# Design review: a nanobody against mycobacteriophage D29 Gp61

The target is Gp61 of mycobacteriophage D29, possibly a single domain of it, and the binder is a nanobody (VHH). Every structure and binding outcome here is computed, and nothing has been measured.

Target sequence: MNRVAVIGNTNWQNKRKVQETLQMLKKKFGEELIVVGAGGNEGANSMVRKYALEFAIQYEEYNPSFSGYNMYSAMPESYYGKSYHFSQLHHRMKLIAERCDYMMILTNEMQLDPVLQTAWTKTKKLNKPVVILG

Starting design: QVQLVESGGGLVQAGGSLRLSCAASGYTSDLNAMGWFRQAPGKEREGVAAMILPFGIPLYADSVKGRFTISRDKGKNTVYLQMDSLKPEDTATYYCAAAYRFTGFDDWDHWGQGTQVTVSS

In silico complex, binder last:
Amino acid sequence: MNRVAVIGNTNWQNKRKVQETLQMLKKKFGEELIVVGAGGNEGANSMVRKYALEFAIQYEEYNPSFSGYNMYSAMPESYYGKSYHFSQLHHRMKLIAERCDYMMILTNEMQLDPVLQTAWTKTKKLNKPVVILG
Amino acid sequence: QVQLVESGGGLVQAGGSLRLSCAASGYTSDLNAMGWFRQAPGKEREGVAAMILPFGIPLYADSVKGRFTISRDKGKNTVYLQMDSLKPEDTATYYCAAAYRFTGFDDWDHWGQGTQVTVSS
């Protein structure tokens, strides 16, 4: 099995590029393809989930795991450190980088946002192929 | 900086074959793509074939699918374009290009000097 992480930013609008990317991966890897997604309800990550399922591509998801601290806590950040929200977003990307064999990052931004940067940096450190598609 | 050196162009009869090569040197570790473009006299430059380097995934313009094959040396930043079943309309200057981000055939960062391919009837 070949696990390809396909992740991107929340402001990604180009549905056709996501479809083309997944079809390109399906052609390359065939029935051994597993797409690893980051989850969520917006942008590239949501589209990856939608179209992987639509194209009958095997799909694994590492969505953010939000605890009560991320959604309901009013405690000062210094007492608990950084919000679980940010920590969970970054940790998810490290898990994806460790799980995948290849990574593709979809963004139109000149710089990777901090969460995508974590994914890129970890994947590079693990000596795994990573490409930025825009 | 990145330098791209093409070779392998020439004159060939229709139906024949040529193999172009392009060696990238310099600071190449962040390149995401290398590929081939062509420009015939009086026409706009067009994409021919590209390789997403980290994945080894080839992409082709529709006009060359099934006839041209892009490949690369494992572990090197050298790409090849095998051109089979050549037609007179394939006559052009062929350019190697490289990109730090893959956007299809748009907005490539570095360009070679070009090599002439001429296909006679």
């Amino acid at each position: 099995m070949n696990r390809v992480a396909v992740i991107g930013n929340t402001n990604w609008q180009n549905k056709r590029k996501v479809q083309e990317t997944l079809q390109m991966l399906k052609k390359k890897f065939g029935e051994e393809l597993i797409v690893v997604g980051a989850g969520g309800n917006e942008g590239a990550n949501s589209m990856v989930r939608k179209y992987a399922l639509e194209f009958a591509i095997q799909y694994e998801e590492y969505n953010p795991s939000f605890s009560g601290y991320n959604m309901y806590s009013a405690m000062p950040e210094s007492y608990y450190g950084k919000s679980y929200h940010f920590s969970q977003l970054h940790h998810r990307m490290k898990l994806i980088a460790e799980r995948c064999d290849y990574m593709m990052i979809l963004t139109n931004e000149m710089q990777l946002d901090p969460v995508l940067q974590t994914a890129w940096t970890k994947t590079k450190k693990l000596n795994k192929p990573v490409v930025i598609l825009g | 900086q990145v330098q791209l050196v093409e070779s392998g162009g020439g004159l060939v009869q229709a139906g024949g074959s040529l193999r172009l090569s392009c060696a990238a040197s310099g600071y190449t570790s962040d390149l995401n793509a290398m590929g081939w473009f062509r420009q015939a006299p009086g026409k706009e430059r067009e994409g021919v074939a590209a390789m997403i380097l980290p994945f080894g995934i080839p992409l082709y313009a529709d006009s060359v699918k099934g006839r041209f094959t892009i490949s690369r040396d494992k572990g090197k930043n050298t790409v090849y374009l095998q051109m089979d079943s050549l037609k007179p309309e394939d006559t052009a200057t062929y350019y190697c290009a490289a990109a730090y981000r893959f956007t299809g055939f748009d907005d490539w960062d570095h360009w070679g000097q070009g090599t002439q391919v001429t296909v006679s009837s």

Residues are numbered sequentially along each chain, not by an antibody scheme.

In the starting design, CDR2 lies against a largely hydrophobic patch of helix and strand. Binder F55 sits among target V4, L25, F29, Y102, M103, M104 and V131. Around it, binder I52 touches target M24 and V131, binder P54 meets target P129 and V130, and binder I57 and L59 rest on target M24, with I57 also reaching target K28.

CDR3 follows the end of the target chain. Binder F102 forms backbone hydrogen bonds with target I132 and G134, flanked by binder R101 and T103. In CDR1, binder N32 touches target V131.

Each step makes one mutation in the template, meaning the best design so far.

## The target's chain end and hydrophobic patch

Step 1, T103G, removes the CDR3 side chain that rests against target G134. Predicted affinity decreases sharply, and the variant cannot be placed reliably on the target. Glycine may both give up that contact and loosen the backbone beside binder F102.

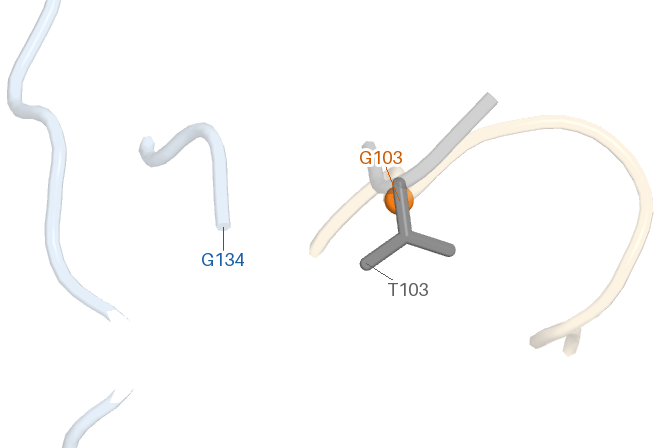
T103G laid onto the template's pose near target G134, with the old side chain gray, the new residue orange and target residues blue. The close-ups each come from a single predicted structure, whose polar contacts are dashed; a bond that most other predictions lack is treated as absent in the text.

In step 2, F55W enlarges the binder ring that sits among target V4, L25, F29 and their neighbors. The mutation is predicted to be damaging. Tryptophan keeps most of the contacts, adds target P129 and hydrogen bonds to the backbone of target M103, but loses target F29. The larger ring probably fits the patch less well, despite the added bond.

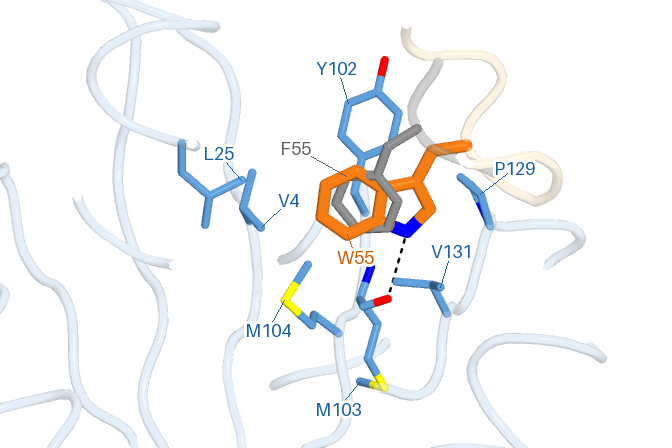
F55W with target V4, L25, Y102, M103, M104, P129 and V131.

Binder R101 hydrogen bonds to the backbone of target T107 and E109 and leans on target I132. Step 3 tries R101Y, and predicted affinity decreases greatly. No dependable pose emerges. A rigid aromatic side chain presumably cannot replace arginine's reach and its ability to donate hydrogen bonds to several backbone carbonyls.

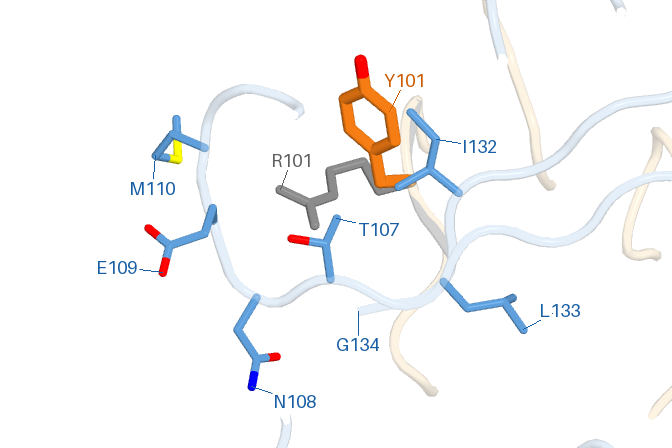
R101Y laid onto the template's pose, with target T107 to M110 and I132 to G134.

Step 4, T103N, replaces the threonine beside target G134 with an amide. Predicted affinity increases, and this variant becomes the template. Asparagine touches the same target residue, so the contacts do not explain the gain. A compact polar side chain without threonine's branching may suit the chain end better.

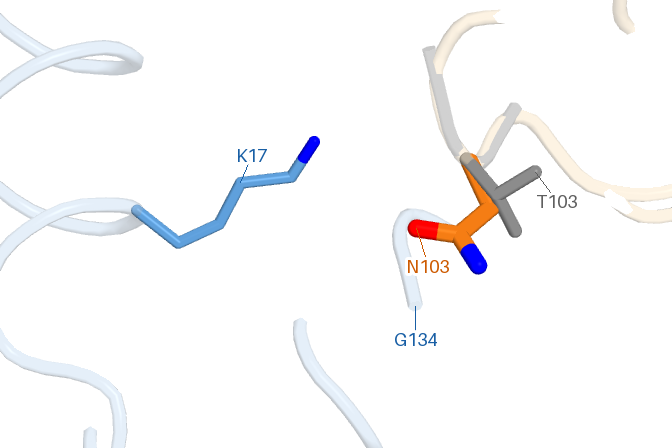
T103N with target K17 and G134.

## Around target V131

In step 5, N32Q lengthens the CDR1 side chain that touches target V131. Predicted affinity decreases. Glutamine keeps that contact and hydrogen bonds to the backbone of target I132, but a salt bridge that the template now has between binder D30 and target K124 disappears. The extra length may push CDR1 out of position.

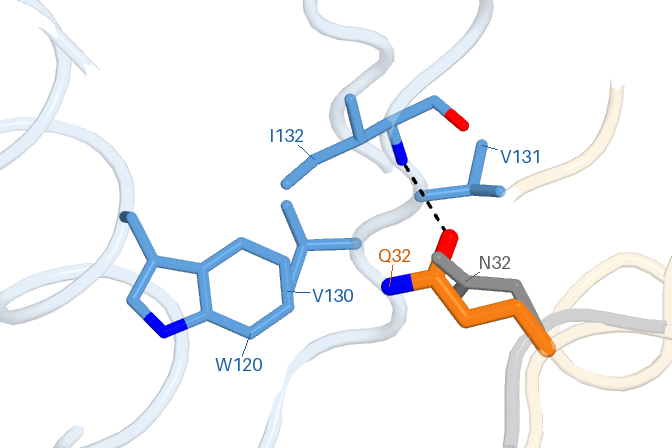
N32Q with target W120, V130, V131 and I132.

Step 6, I52F, puts an aromatic ring where the binder's isoleucine contacts target M24 and V131. This is predicted to be severely damaging, and the modelled arrangement of the two proteins becomes uncertain. The space between the target's helix and strand may be too narrow for a ring.

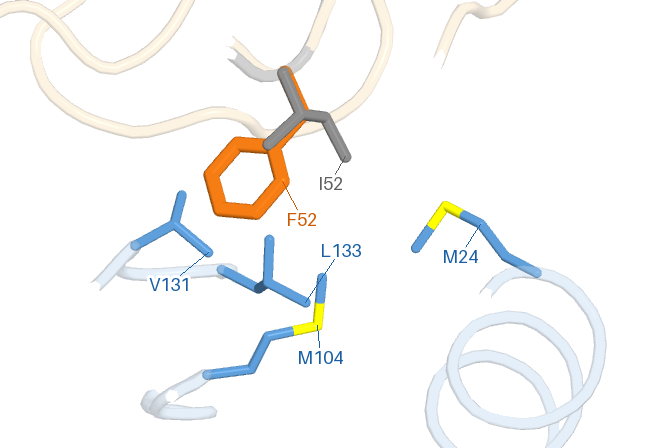
I52F laid onto the template's pose, with target M24, M104, V131 and L133.

Step 7 returns to the binder asparagine on target V131 with N32W. A large decrease in predicted affinity follows, with no trustworthy pose to inspect. Together with the glutamine result, this suggests that the position has little room beyond what asparagine fills.

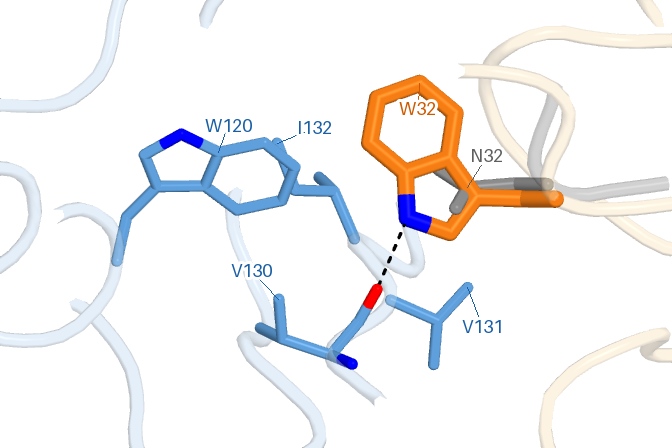
N32W with target W120, V130, V131 and I132.

In step 8, P54G removes the CDR2 proline, which in this template lies against target P129. The mutation is predicted to be advantageous and joins T103N in the template. Glycine only grazes target Y102 and P129. Binder F55 gains target P129 while losing target V4 and L25, the backbone of binder G56 bonds to target K28, and binder D30 loses its salt bridge. With such mixed changes the cause is unclear, though a more flexible turn may let CDR2 settle more favorably.

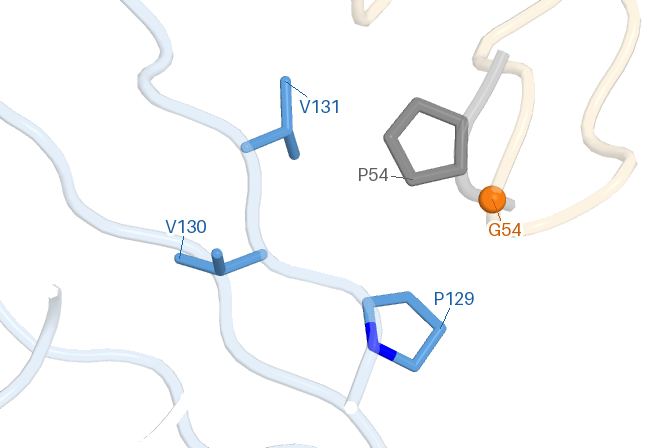
P54G with target P129, V130 and V131.

## The target loop from T107 to E109

Step 9, R101L, substitutes a hydrophobic side chain for the arginine that bonds to the backbone of target T107 and E109 and touches target I132. It is predicted to be highly damaging, and no convincing complex results. Leucine's side chain cannot donate hydrogen bonds. As with tyrosine, the likely problem is the loss of arginine's long, charged donor group.

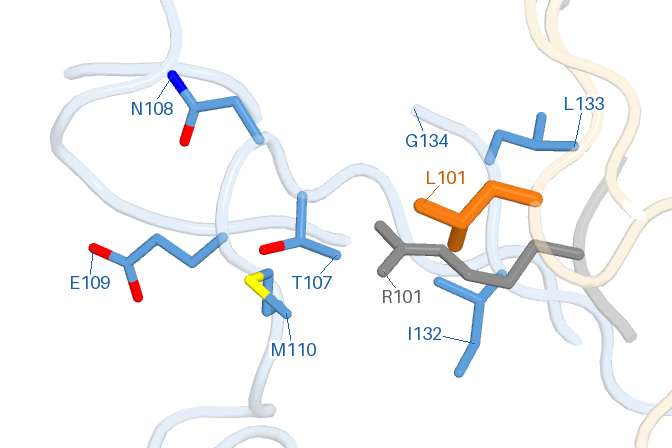
R101L with target T107 to M110 and I132 to G134.

## The CDR2 turn and target K28

In step 10, F55L replaces the binder ring that now contacts target Y102, M103, M104, P129 and V131. Predicted affinity decreases, so phenylalanine stays. Leucine touches target F29, Y102 and V131 and bonds through its backbone to target K28, but misses target M103, M104 and P129. It probably fills the patch less completely.

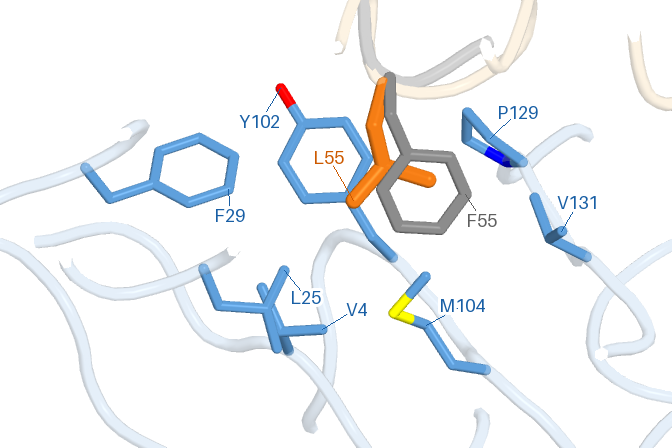
F55L with target V4, L25, F29, Y102, M104, P129 and V131.

Step 11, G56D, adds an acidic side chain to the binder residue whose backbone bonds to target K28. Predicted affinity increases, and the template takes on G56D alongside P54G and T103N. The aspartate only brushes target K28, and the new contacts appear in CDR1. The backbone of binder S29 bonds to target K124, while binder D30 meets target W120 and regains its salt bridge with target K124. The benefit may therefore be indirect, through a shift in how the nanobody sits, perhaps helped by attraction to the nearby lysines.

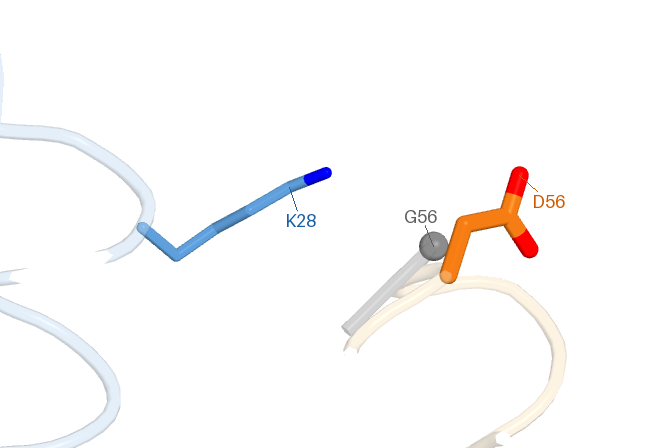
G56D with target K28.

## The CDR3 and CDR1 edges

In step 12, N103Y places a large ring where the binder's asparagine rests on target G134. Predicted affinity decreases steeply. Tyrosine still touches target G134, but binder D30 leaves target W120, and binder N32 loses the hydrogen bond it makes in the template to the backbone of target I132. Bulk here may tilt the binder. Given glycine's result too, the position seems to favor a modest polar side chain.

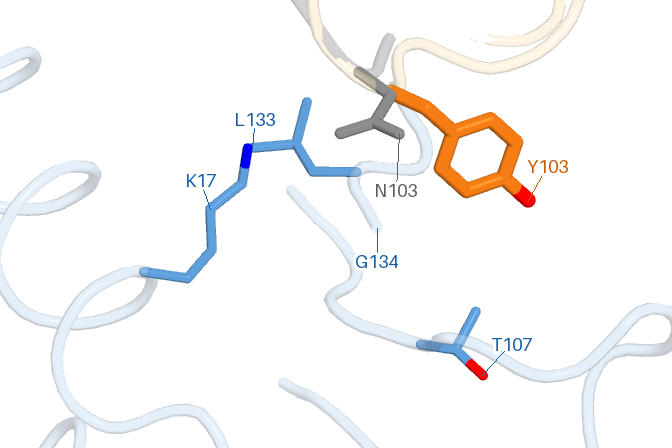
N103Y with target K17, T107, L133 and G134.

Step 13, S29Q, lengthens the CDR1 residue whose backbone bonds to target K124. The mutation is predicted to be tolerated, with no clear gain, and the template keeps serine. Glutamine makes the same bond, which plausibly depends little on the side chain.

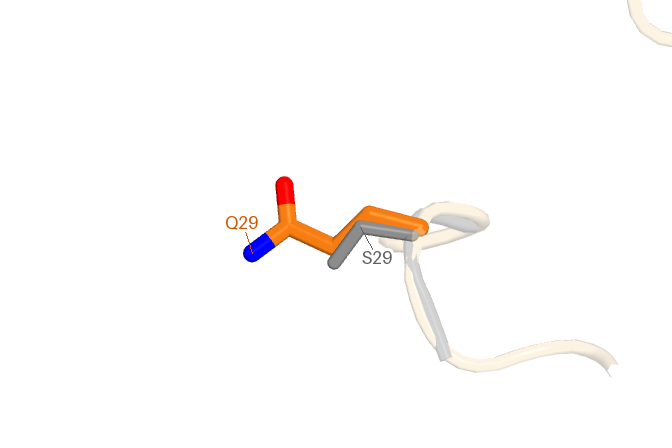
S29Q, with no target residue near enough to be drawn.

Binder F102 pairs its backbone with target I132 and G134 and lies against target L133. Step 14 adds a hydroxyl with F102Y. Predicted affinity is essentially unchanged, and the mutation is not carried forward. All of those contacts persist, suggesting that the backbone and ring do the work while the hydroxyl adds little.

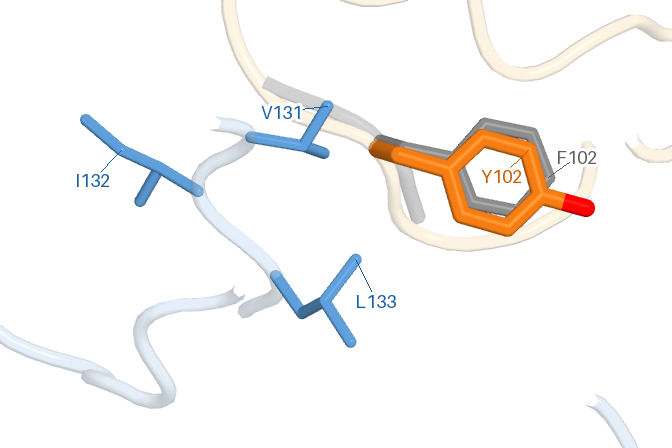
Binder F102Y with target V131, I132 and L133.

## The center of the hydrophobic patch

Step 15, F55M, swaps the binder's ring for a flexible chain. In this template the phenylalanine contacts target V4, L25, F29, Y102, M103, M104 and V131, and its backbone bonds to target K28. The mutation is predicted to be damaging. Methionine retains that bond and much of the packing but loses target M103 and V131. Binder N103 gains a hydrogen bond to target K17, while binder S29 and D30 lose their contacts with target K124 and W120. Taken with tryptophan and leucine, this suggests that the shape of phenylalanine matters as well as its hydrophobicity.

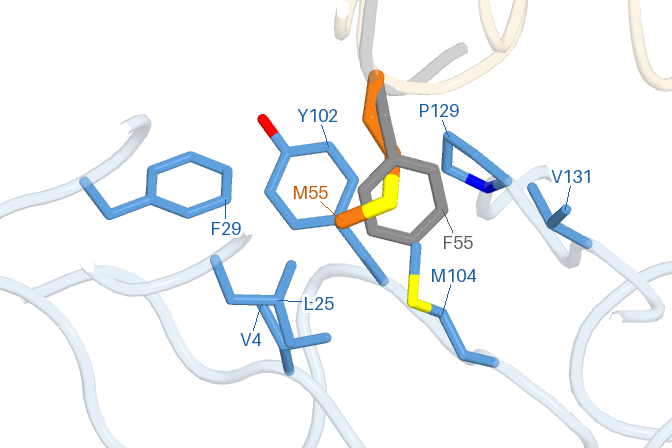
F55M with target V4, L25, F29, Y102, M104, P129 and V131.

## The whole interface

The best design is the template from step 11, carrying P54G, G56D and T103N. Its predicted affinity is far higher than that of the starting design, and its interface is modelled with confidence.

Final design: QVQLVESGGGLVQAGGSLRLSCAASGYTSDLNAMGWFRQAPGKEREGVAAMILGFDIPLYADSVKGRFTISRDKGKNTVYLQMDSLKPEDTATYYCAAAYRFNGFDDWDHWGQGTQVTVSS

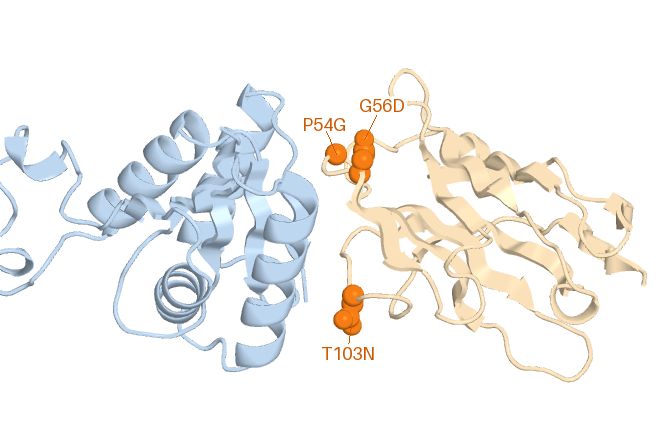
The final complex, with the target pale blue, the binder pale orange and the side chains that differ from the start as orange spheres.

The predictions favor a binder that fills the target's hydrophobic patch and pairs with the end of its chain. At the patch, that means phenylalanine at binder position 55, in preference to tryptophan, leucine or methionine, with isoleucine at 52 beside it. In CDR3, it means arginine at 101 to reach the target's loop backbone, phenylalanine or tyrosine at 102, and a compact polar residue at 103, where asparagine is the best of those tried.

Around this core, the predictions favor glycine at binder position 54 and aspartate at 56, the latter tested only with G54 present. In CDR1 they prefer asparagine at 32 and accept serine or glutamine at 29. The salt bridge from binder D30 to target K124 looks useful, although D30 is never mutated and one improvement comes despite losing it. The changes most clearly disfavored are replacing binder R101 with tyrosine or leucine, reducing binder position 103 to glycine, and putting bulky aromatic rings at binder positions 32, 52 or 103.